Nanobody design against a Campylobacterales beta-lactamase

Target, a beta-lactamase from Campylobacterales (possibly a single domain): MKKVLTLLLLTASVLLAESHSTTTSALKILKETQSTATYEAFYALAQSGDLDAQALLGEMYLDGIGVSEDYAKAFKWLSNAAKKGDPQAEYLLGHMYENGLYVSADVAKAVEWYTKAAQGGDIMAQYSLALIYKEGKGNVAKDMQKAFKWLKMVERDKDTLIKTAMK

Starting nanobody, numbered sequentially rather than by an antibody scheme: EVQLVESGGGLVQPGGSLRLSCAASGRTISTFAVGWFRQAPGQEREFVALIIGREVLTDYSDSAKGRFTISRDNAKNTVYLQMNSLKPEDTGVYFCAAITTSGDYRVYWGQGTQVTVSS

Modelled complex:
Amino acid sequence: MKKVLTLLLLTASVLLAESHSTTTSALKILKETQSTATYEAFYALAQSGDLDAQALLGEMYLDGIGVSEDYAKAFKWLSNAAKKGDPQAEYLLGHMYENGLYVSADVAKAVEWYTKAAQGGDIMAQYSLALIYKEGKGNVAKDMQKAFKWLKMVERDKDTLIKTAMK
Amino acid sequence: EVQLVESGGGLVQPGGSLRLSCAASGRTISTFAVGWFRQAPGQEREFVALIIGREVLTDYSDSAKGRFTISRDNAKNTVYLQMNSLKPEDTGVYFCAAITTSGDYRVYWGQGTQVTVSS
């Protein structure tokens, strides 16, 4: 009975996947059910090529939300989405390279992925780049000019984010 | 979408302390900018504190600096606001907000928790 109800919710999520709000609907269902069958809905969406679902699955495996933590699966899904330009996946993949999660740490590779996300306006990636360039890290040399550039963007976009929340 | 539930509010004497919690479900809280905002009766909502990213960027309003500390426990998917040296002007409803860090800055609000600082 629970499996039948979850399957009906999965079919509703698949029908909504044909719209640009599909991932939002699937997230709502996952939150409400928090079940293995809801994971199967996200997996089906990700397997069909939905970038938001791929990034979300990667995040779920990275942090152990809704599934057991699994860096190999996180890397697979995040890489797929990041290569197709998903900003969240670009940031999280950069995070995996910076910290050696599943892969050997490679800060230069992290900077490549972070830069794509940061140029798209991602504040977390902008801040990560600023910190890396401020002190240098791994195979990336200190560069205060780049650090200040990214910090200025962080401050500007942080101020906008705060003002947007207060409206 | 993410849902947020605030807790830890209450009545406290001036100079006292409270710790507010913002528990998130549905999404990993560390992927958002998370802020605390407050609103007193008849006042506009005001910014209190912000925490962003896995590397932990924090910011505070002038009124919060030195008295309040925002922190995050990723294992519990929860953001905290430790409020020390509370003053009557800190009275209000405290809301946490999860804010996307790119694109349109979509905001997801909690229901709020009341903080009352009275002599």

All structures and effects on binding were computed with a model, not measured.

Trial 1. The starting design was given R to Y at position 54 (CDR2) and I to Y at position 99 (CDR3), and came out far behind in the prediction. Binder R54 had formed a salt bridge with target D63, while I99 had rested against target L161 and A165. The mutant could not be placed reliably on the target, so no new contacts were available to explain the result. The starting design remained the template.

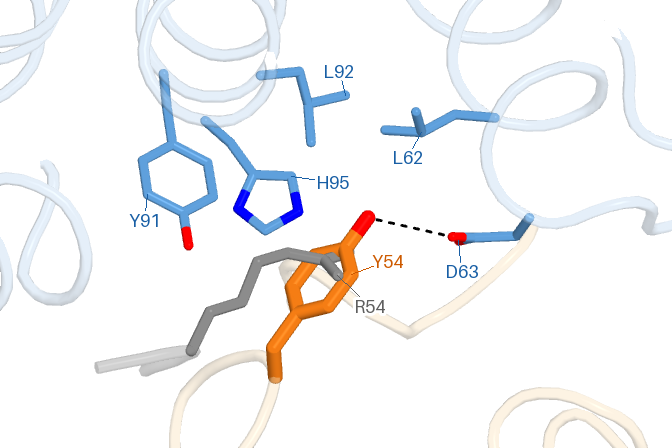
R to Y at position 54 near target D63, Y91 and H95, with the old side chain gray, the new one orange and target residues blue. In every panel, a dashed line is a polar contact in that particular model; the text goes by what most predictions agree on, which may be fewer bonds.

Trial 2. I to M at position 52 and R to Y at position 54, both in CDR2, were together expected to help. Binder M52 kept the contact with target I123 and exchanged K158 for M124. Y54 replaced the salt bridge to target D63 with a hydrogen bond, made a backbone hydrogen bond to Y91, and lay against Y91, L92 and H95. A flexible methionine and an aromatic ring plausibly suited these largely nonpolar helical surfaces, though their contributions could not be separated. Because Y54 was accommodated here, Y99 became the likelier cause of the first result. This design became the template.

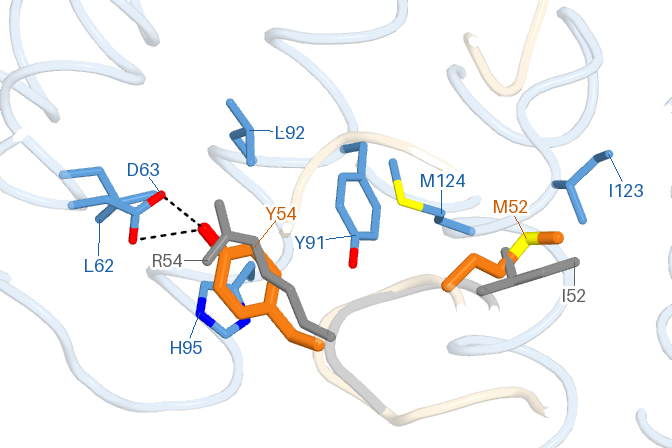
I to M at position 52 and R to Y at position 54, with target D63, Y91, L92, H95, I123 and M124.

Trial 3. With S to T at position 30 (CDR1), E to D at position 55 (CDR2) and R to L at position 106 (CDR3), the design came out ahead in the prediction. The shorter binder D55 stayed against target Y127, S128 and L131 and added a hydrogen bond to S128, although it remained near the like charge of E98. Binder T30 lost the serine's hydrogen bond to target D63 and only grazed M124. Neither residue at position 106 held a stable contact. The bond to S128 was the clearest gain, but was not tested alone. All three mutations entered the template.

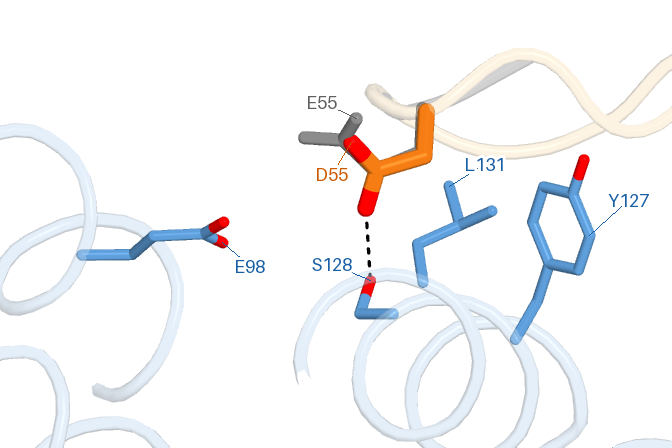
E to D at position 55, with target E98, Y127, S128 and L131.

Trial 4. D to P at position 104 and Y to F at position 105, both in CDR3, left the prediction essentially unchanged. Binder P104 gave up a marginal contact with target T164. F105 kept the tyrosine's contacts with target T160, L161 and T164 and added I123, suggesting that the ring mattered more than its hydroxyl. Binder T101 also gained a hydrogen bond to target D122, without net benefit. The template was kept.

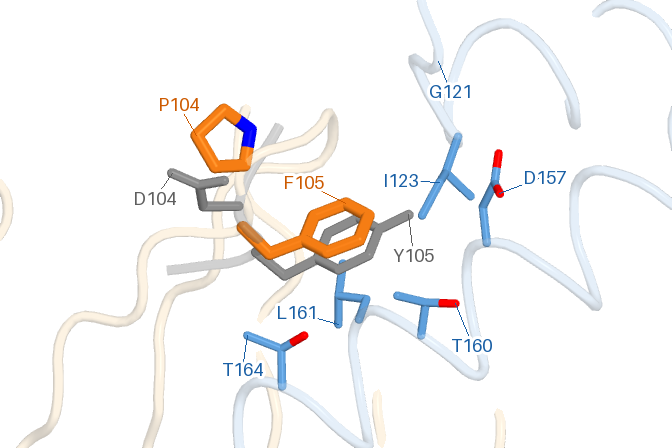
D to P at position 104 and Y to F at position 105, with target I123, T160, L161 and T164.

Trial 5. The combination of D to Y at position 59 (CDR2) and Y to F at position 105 was expected to hurt. Binder Y59 hydrogen-bonded to target E155 but could not keep the aspartate's salt bridge to K158, and binder L50 also lost touch with K158. F105 made the same contacts as in trial 4, so position 59 was the more probable source of the loss. Neither mutation was retained.

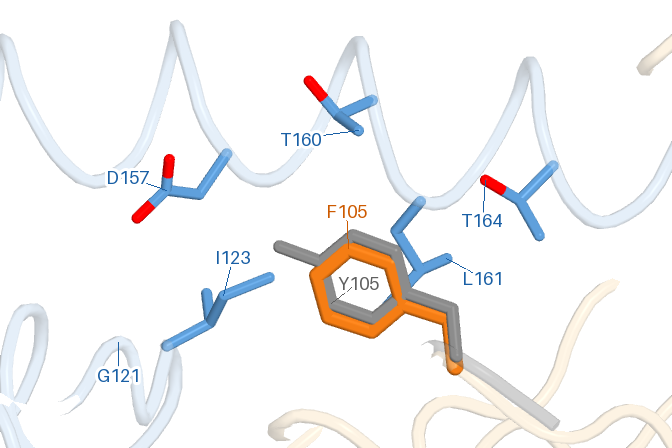
Y to F at position 105, with target I123, T160, L161 and T164.

Trial 6. T to G at position 100 and Y to G at position 105 put the design behind in the prediction. Position 100 in CDR3 only brushed target L161 either way, but removing the ring at 105 erased its packing on target T160, L161 and T164. Binder A33, F37 and S102 lost contacts too. The missing ring, perhaps with a more flexible loop, probably accounted for the decline. The template stood.

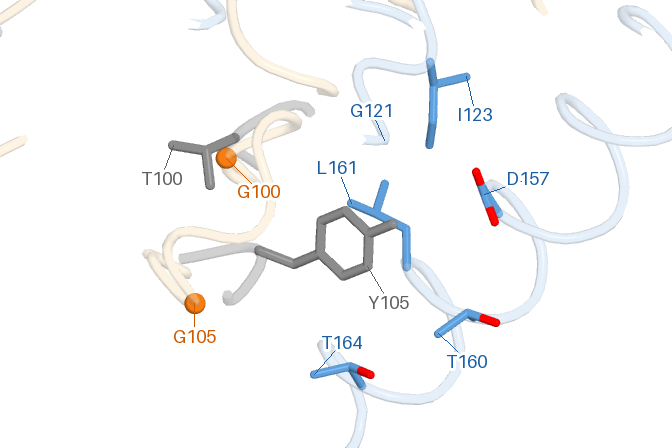
T to G at position 100 and Y to G at position 105, with target T160, L161 and T164.

Trial 7. A variant carrying T to H at position 28 (CDR1), M to L at position 52 and V to M at position 56 (CDR2) came out behind in the prediction. Binder H28 kept target D63 but exchanged E59 for I65. L52 reached target I123 but no longer M124, and M56 lost a faint contact with Y127. Thinner packing along CDR2 may have contributed, though no mutation was isolated. All three were dropped.

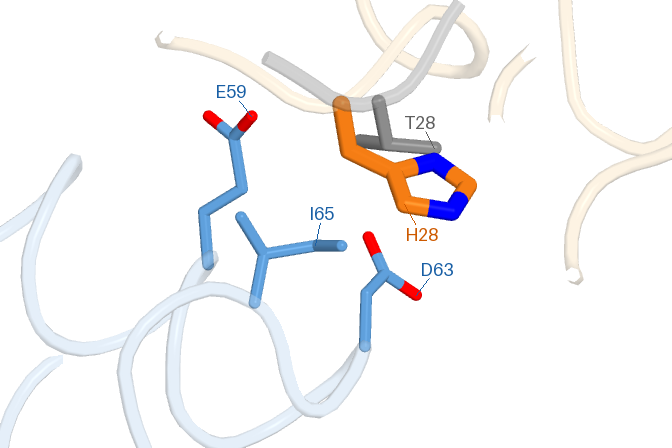
T to H at position 28, with target E59, D63 and I65.

Trial 8. R to L at position 27 (CDR1), Y to R at position 54 and Y to F at position 105 were expected to hurt considerably. Binder R27 had lain against target L56 and paired with E59, whereas the leucine only skimmed target K31, E32 and Q34. Binder R54 recovered its salt bridge to target D63 but lost L92 and the backbone bond to Y91. F105 no longer reached target T160. Since F105 had been tolerated earlier, positions 27 and 54 were the stronger suspects. The template was unchanged.

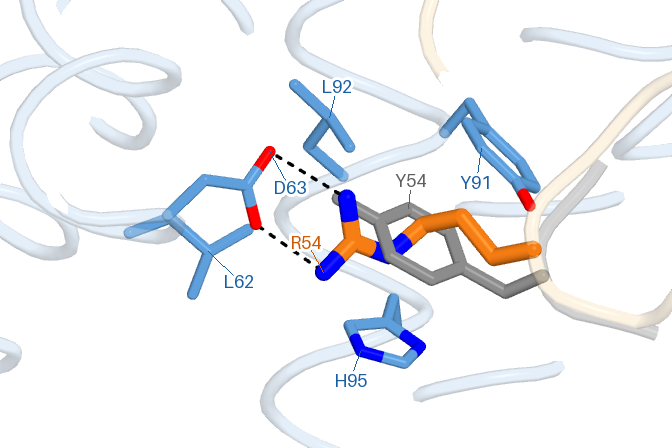
Y to R at position 54, with target D63, Y91, L92 and H95.

Trial 9. After G to I at position 53 (CDR2), D to Q at position 59 and Y to H at position 105, the design fell far behind in the prediction. Binder I53 pressed on target M124, Q59 traded the K158 salt bridge for a hydrogen bond to target D159, and H105 retained only target L161. The nanobody shifted, and CDR1 lost its salt bridge and hydrogen bond to target E59. Added bulk at position 53 may have displaced it, although the other mutations also removed contacts. None was kept.

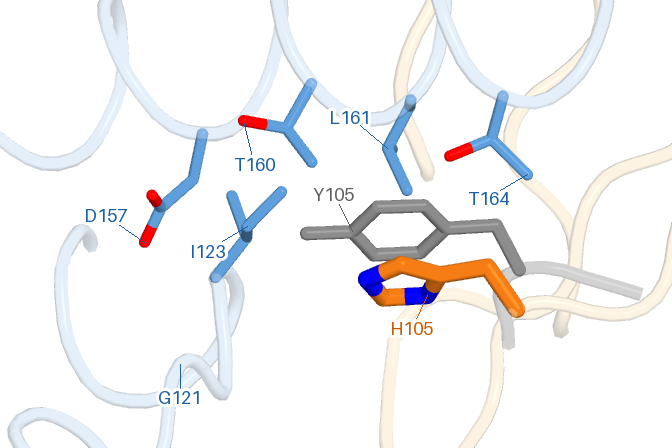
Y to H at position 105, with target T160, L161 and T164.

Trial 10. R to K at position 27, T to I at position 30 and L to N at position 50 (CDR2) were expected to hurt badly. Binder K27 still touched target L56 but made no salt bridge, and I30 made only glancing contacts. Binder L50 had sat against target K158, L161 and I162, while N50 scarcely reached I162. A smaller, polar side chain on this hydrophobic patch was a plausible cause. The template stayed.

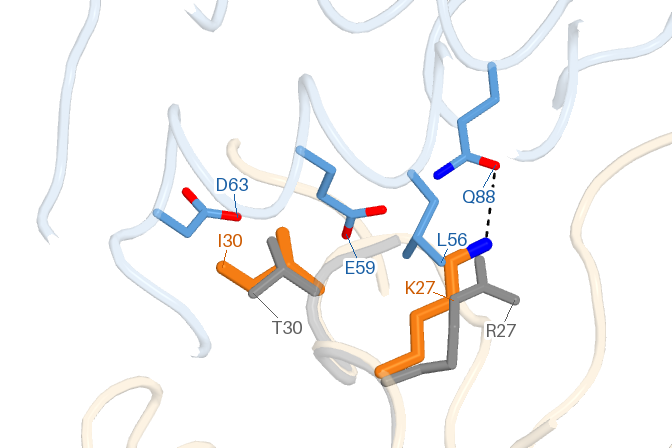
R to K at position 27 and T to I at position 30 near target L56, E59 and D63, with the old binder overlaid on the new pose.

Trial 11. The design with R to W at position 27, T to A at position 28 and T to N at position 100 came out ahead in the prediction. Binder W27 gave up target L56 and the E59 salt bridge and settled on L30. A28 fitted against target E59, M60 and I65, and N100 reached target L27. The pose shifted, giving binder T30 and T31 backbone hydrogen bonds to target E59, and T31 a hydrogen bond to Q88. A large ring beside a small residue may have let CDR1 seat more closely, making the salt bridge dispensable. The three mutations joined the template together.

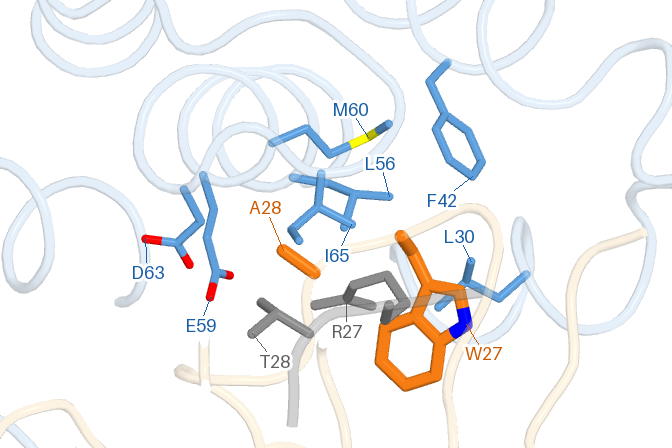
R to W at position 27 and T to A at position 28, with target L30, E59, M60 and I65.

Trial 12. F to Y at position 32 (CDR1), D to E at position 59 and I to K at position 99 left the design far behind in the prediction. Binder Y32 lost the phenylalanine's packing on target L27 and L56. E59 of the binder kept the salt bridge to target K158 but approached the like charge of E155. K99 hydrogen-bonded to target T164 and lost A165, while binder T101 lost its backbone bond to target I123. Polar groups at the hydrophobic contacts of 32 and 99 probably fitted poorly. The template was retained.

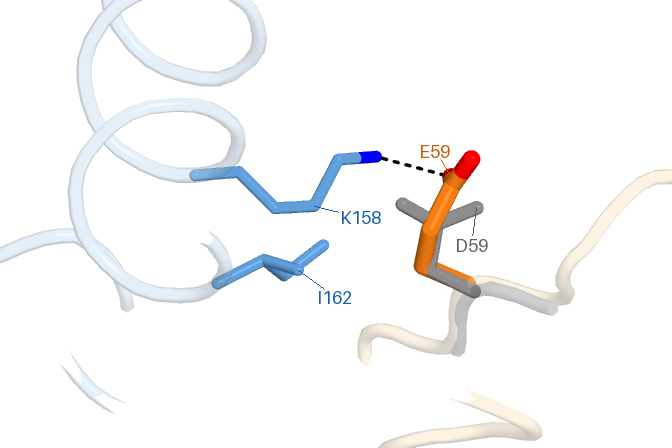
D to E at position 59, with target K158 and I162.

Trial 13. A large setback was expected from G to A at position 26 (CDR1), V to P at position 107 and Y to D at position 108 (CDR3). Binder A26 gained a backbone hydrogen bond to target Q34. P107 still touched target A165 but lost the backbone bond to K31, and D108 lost the tyrosine's packing on target L30 and K31. The end of CDR3 thus appeared to lose its hold on that helix. These mutations were discarded.

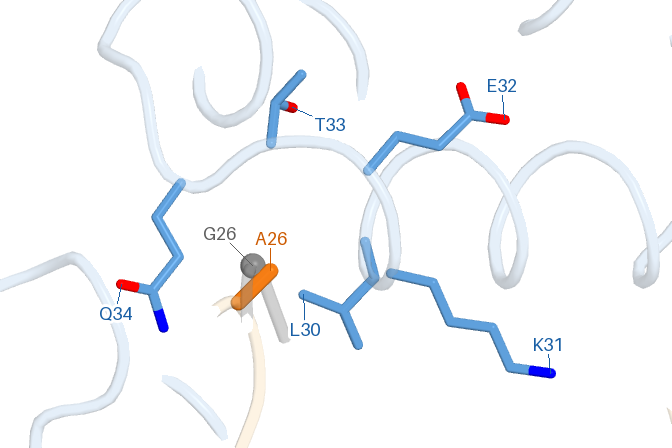
G to A at position 26 near target K31 and Q34, with the old binder overlaid on the new pose.

Trial 14. G to D at position 53, L to I at position 57 (CDR2) and Y to F at position 105 came out far behind in the prediction. Binder G53 had sat just off target Y91 and M124, and L57 against Y127 and V154. No dependable pose emerged, so contacts could not explain the outcome. Together with trial 9, it hinted that position 53 had little room for a side chain. The template was not replaced.

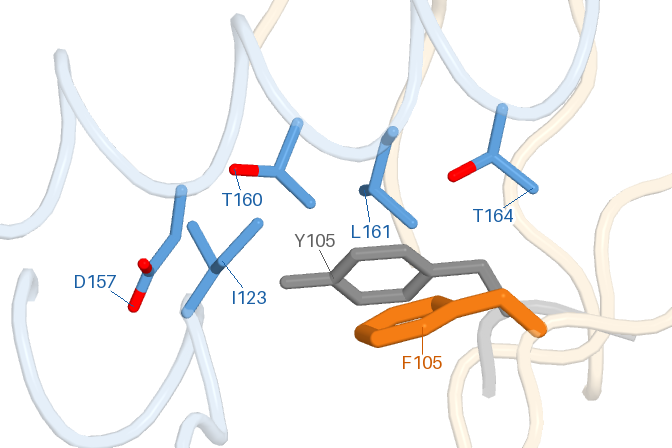
Y to F at position 105, with target I123, T160, L161 and T164.

Trial 15. W to Y at position 27, L to V at position 50 and L to M at position 106 were expected to hurt substantially. Binder Y27 touched target F42 instead of L30, V50 lost L161 and only grazed I162, and M106 lost the leucine's contacts with target L27 and K28. Binder F32, V107 and Y108 also lost contacts along that helix. As in trial 10, shortening position 50 coincided with a large decline, though it was again not isolated. The template was kept.

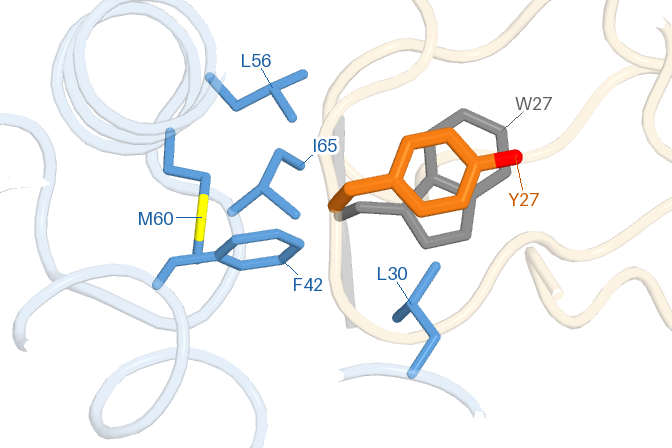
W to Y at position 27, with target L30 and F42.

The best design was that of trial 11, which carried the mutations from trials 2, 3 and 11. It came out far ahead of the start in the prediction, with a confidently modelled interface.

Final nanobody: EVQLVESGGGLVQPGGSLRLSCAASGWAITTFAVGWFRQAPGQEREFVALIMGYDVLTDYSDSAKGRFTISRDNAKNTVYLQMNSLKPEDTGVYFCAAINTSGDYLVYWGQGTQVTVSS

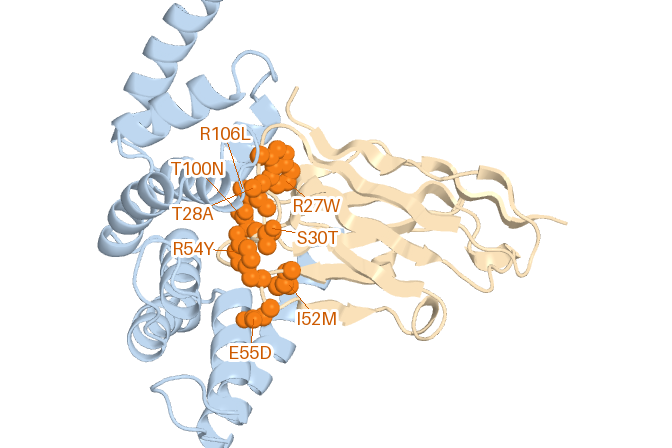
The final complex, with the target pale blue, the binder pale orange and side chains that differ from the start as orange spheres.

The predictions favored broad hydrophobic coverage of the target's helices, supported by hydrogen bonds, although most mutations were judged only in groups. Binder W27, F32, L106 and Y108 covered the helix bearing target L27 to K31, with a small A28 against target E59, M60 and I65 and with T30 and T31 bonding to E59. In the middle, binder M52 met target I123 and M124, Y54 joined aromatic packing to a hydrogen bond with target D63, and a short D55 bonded to target S128. The helix from target K158 to M166 was best served by hydrophobic L50 and I99, framework F37 and F47, a Y or F ring at 105, and D59 paired with K158. The predictions argued against adding a side chain at binder position 53, shortening 50, placing polar groups at 32 or 99, replacing D59, putting proline at 107, or removing the rings at 105 and 108.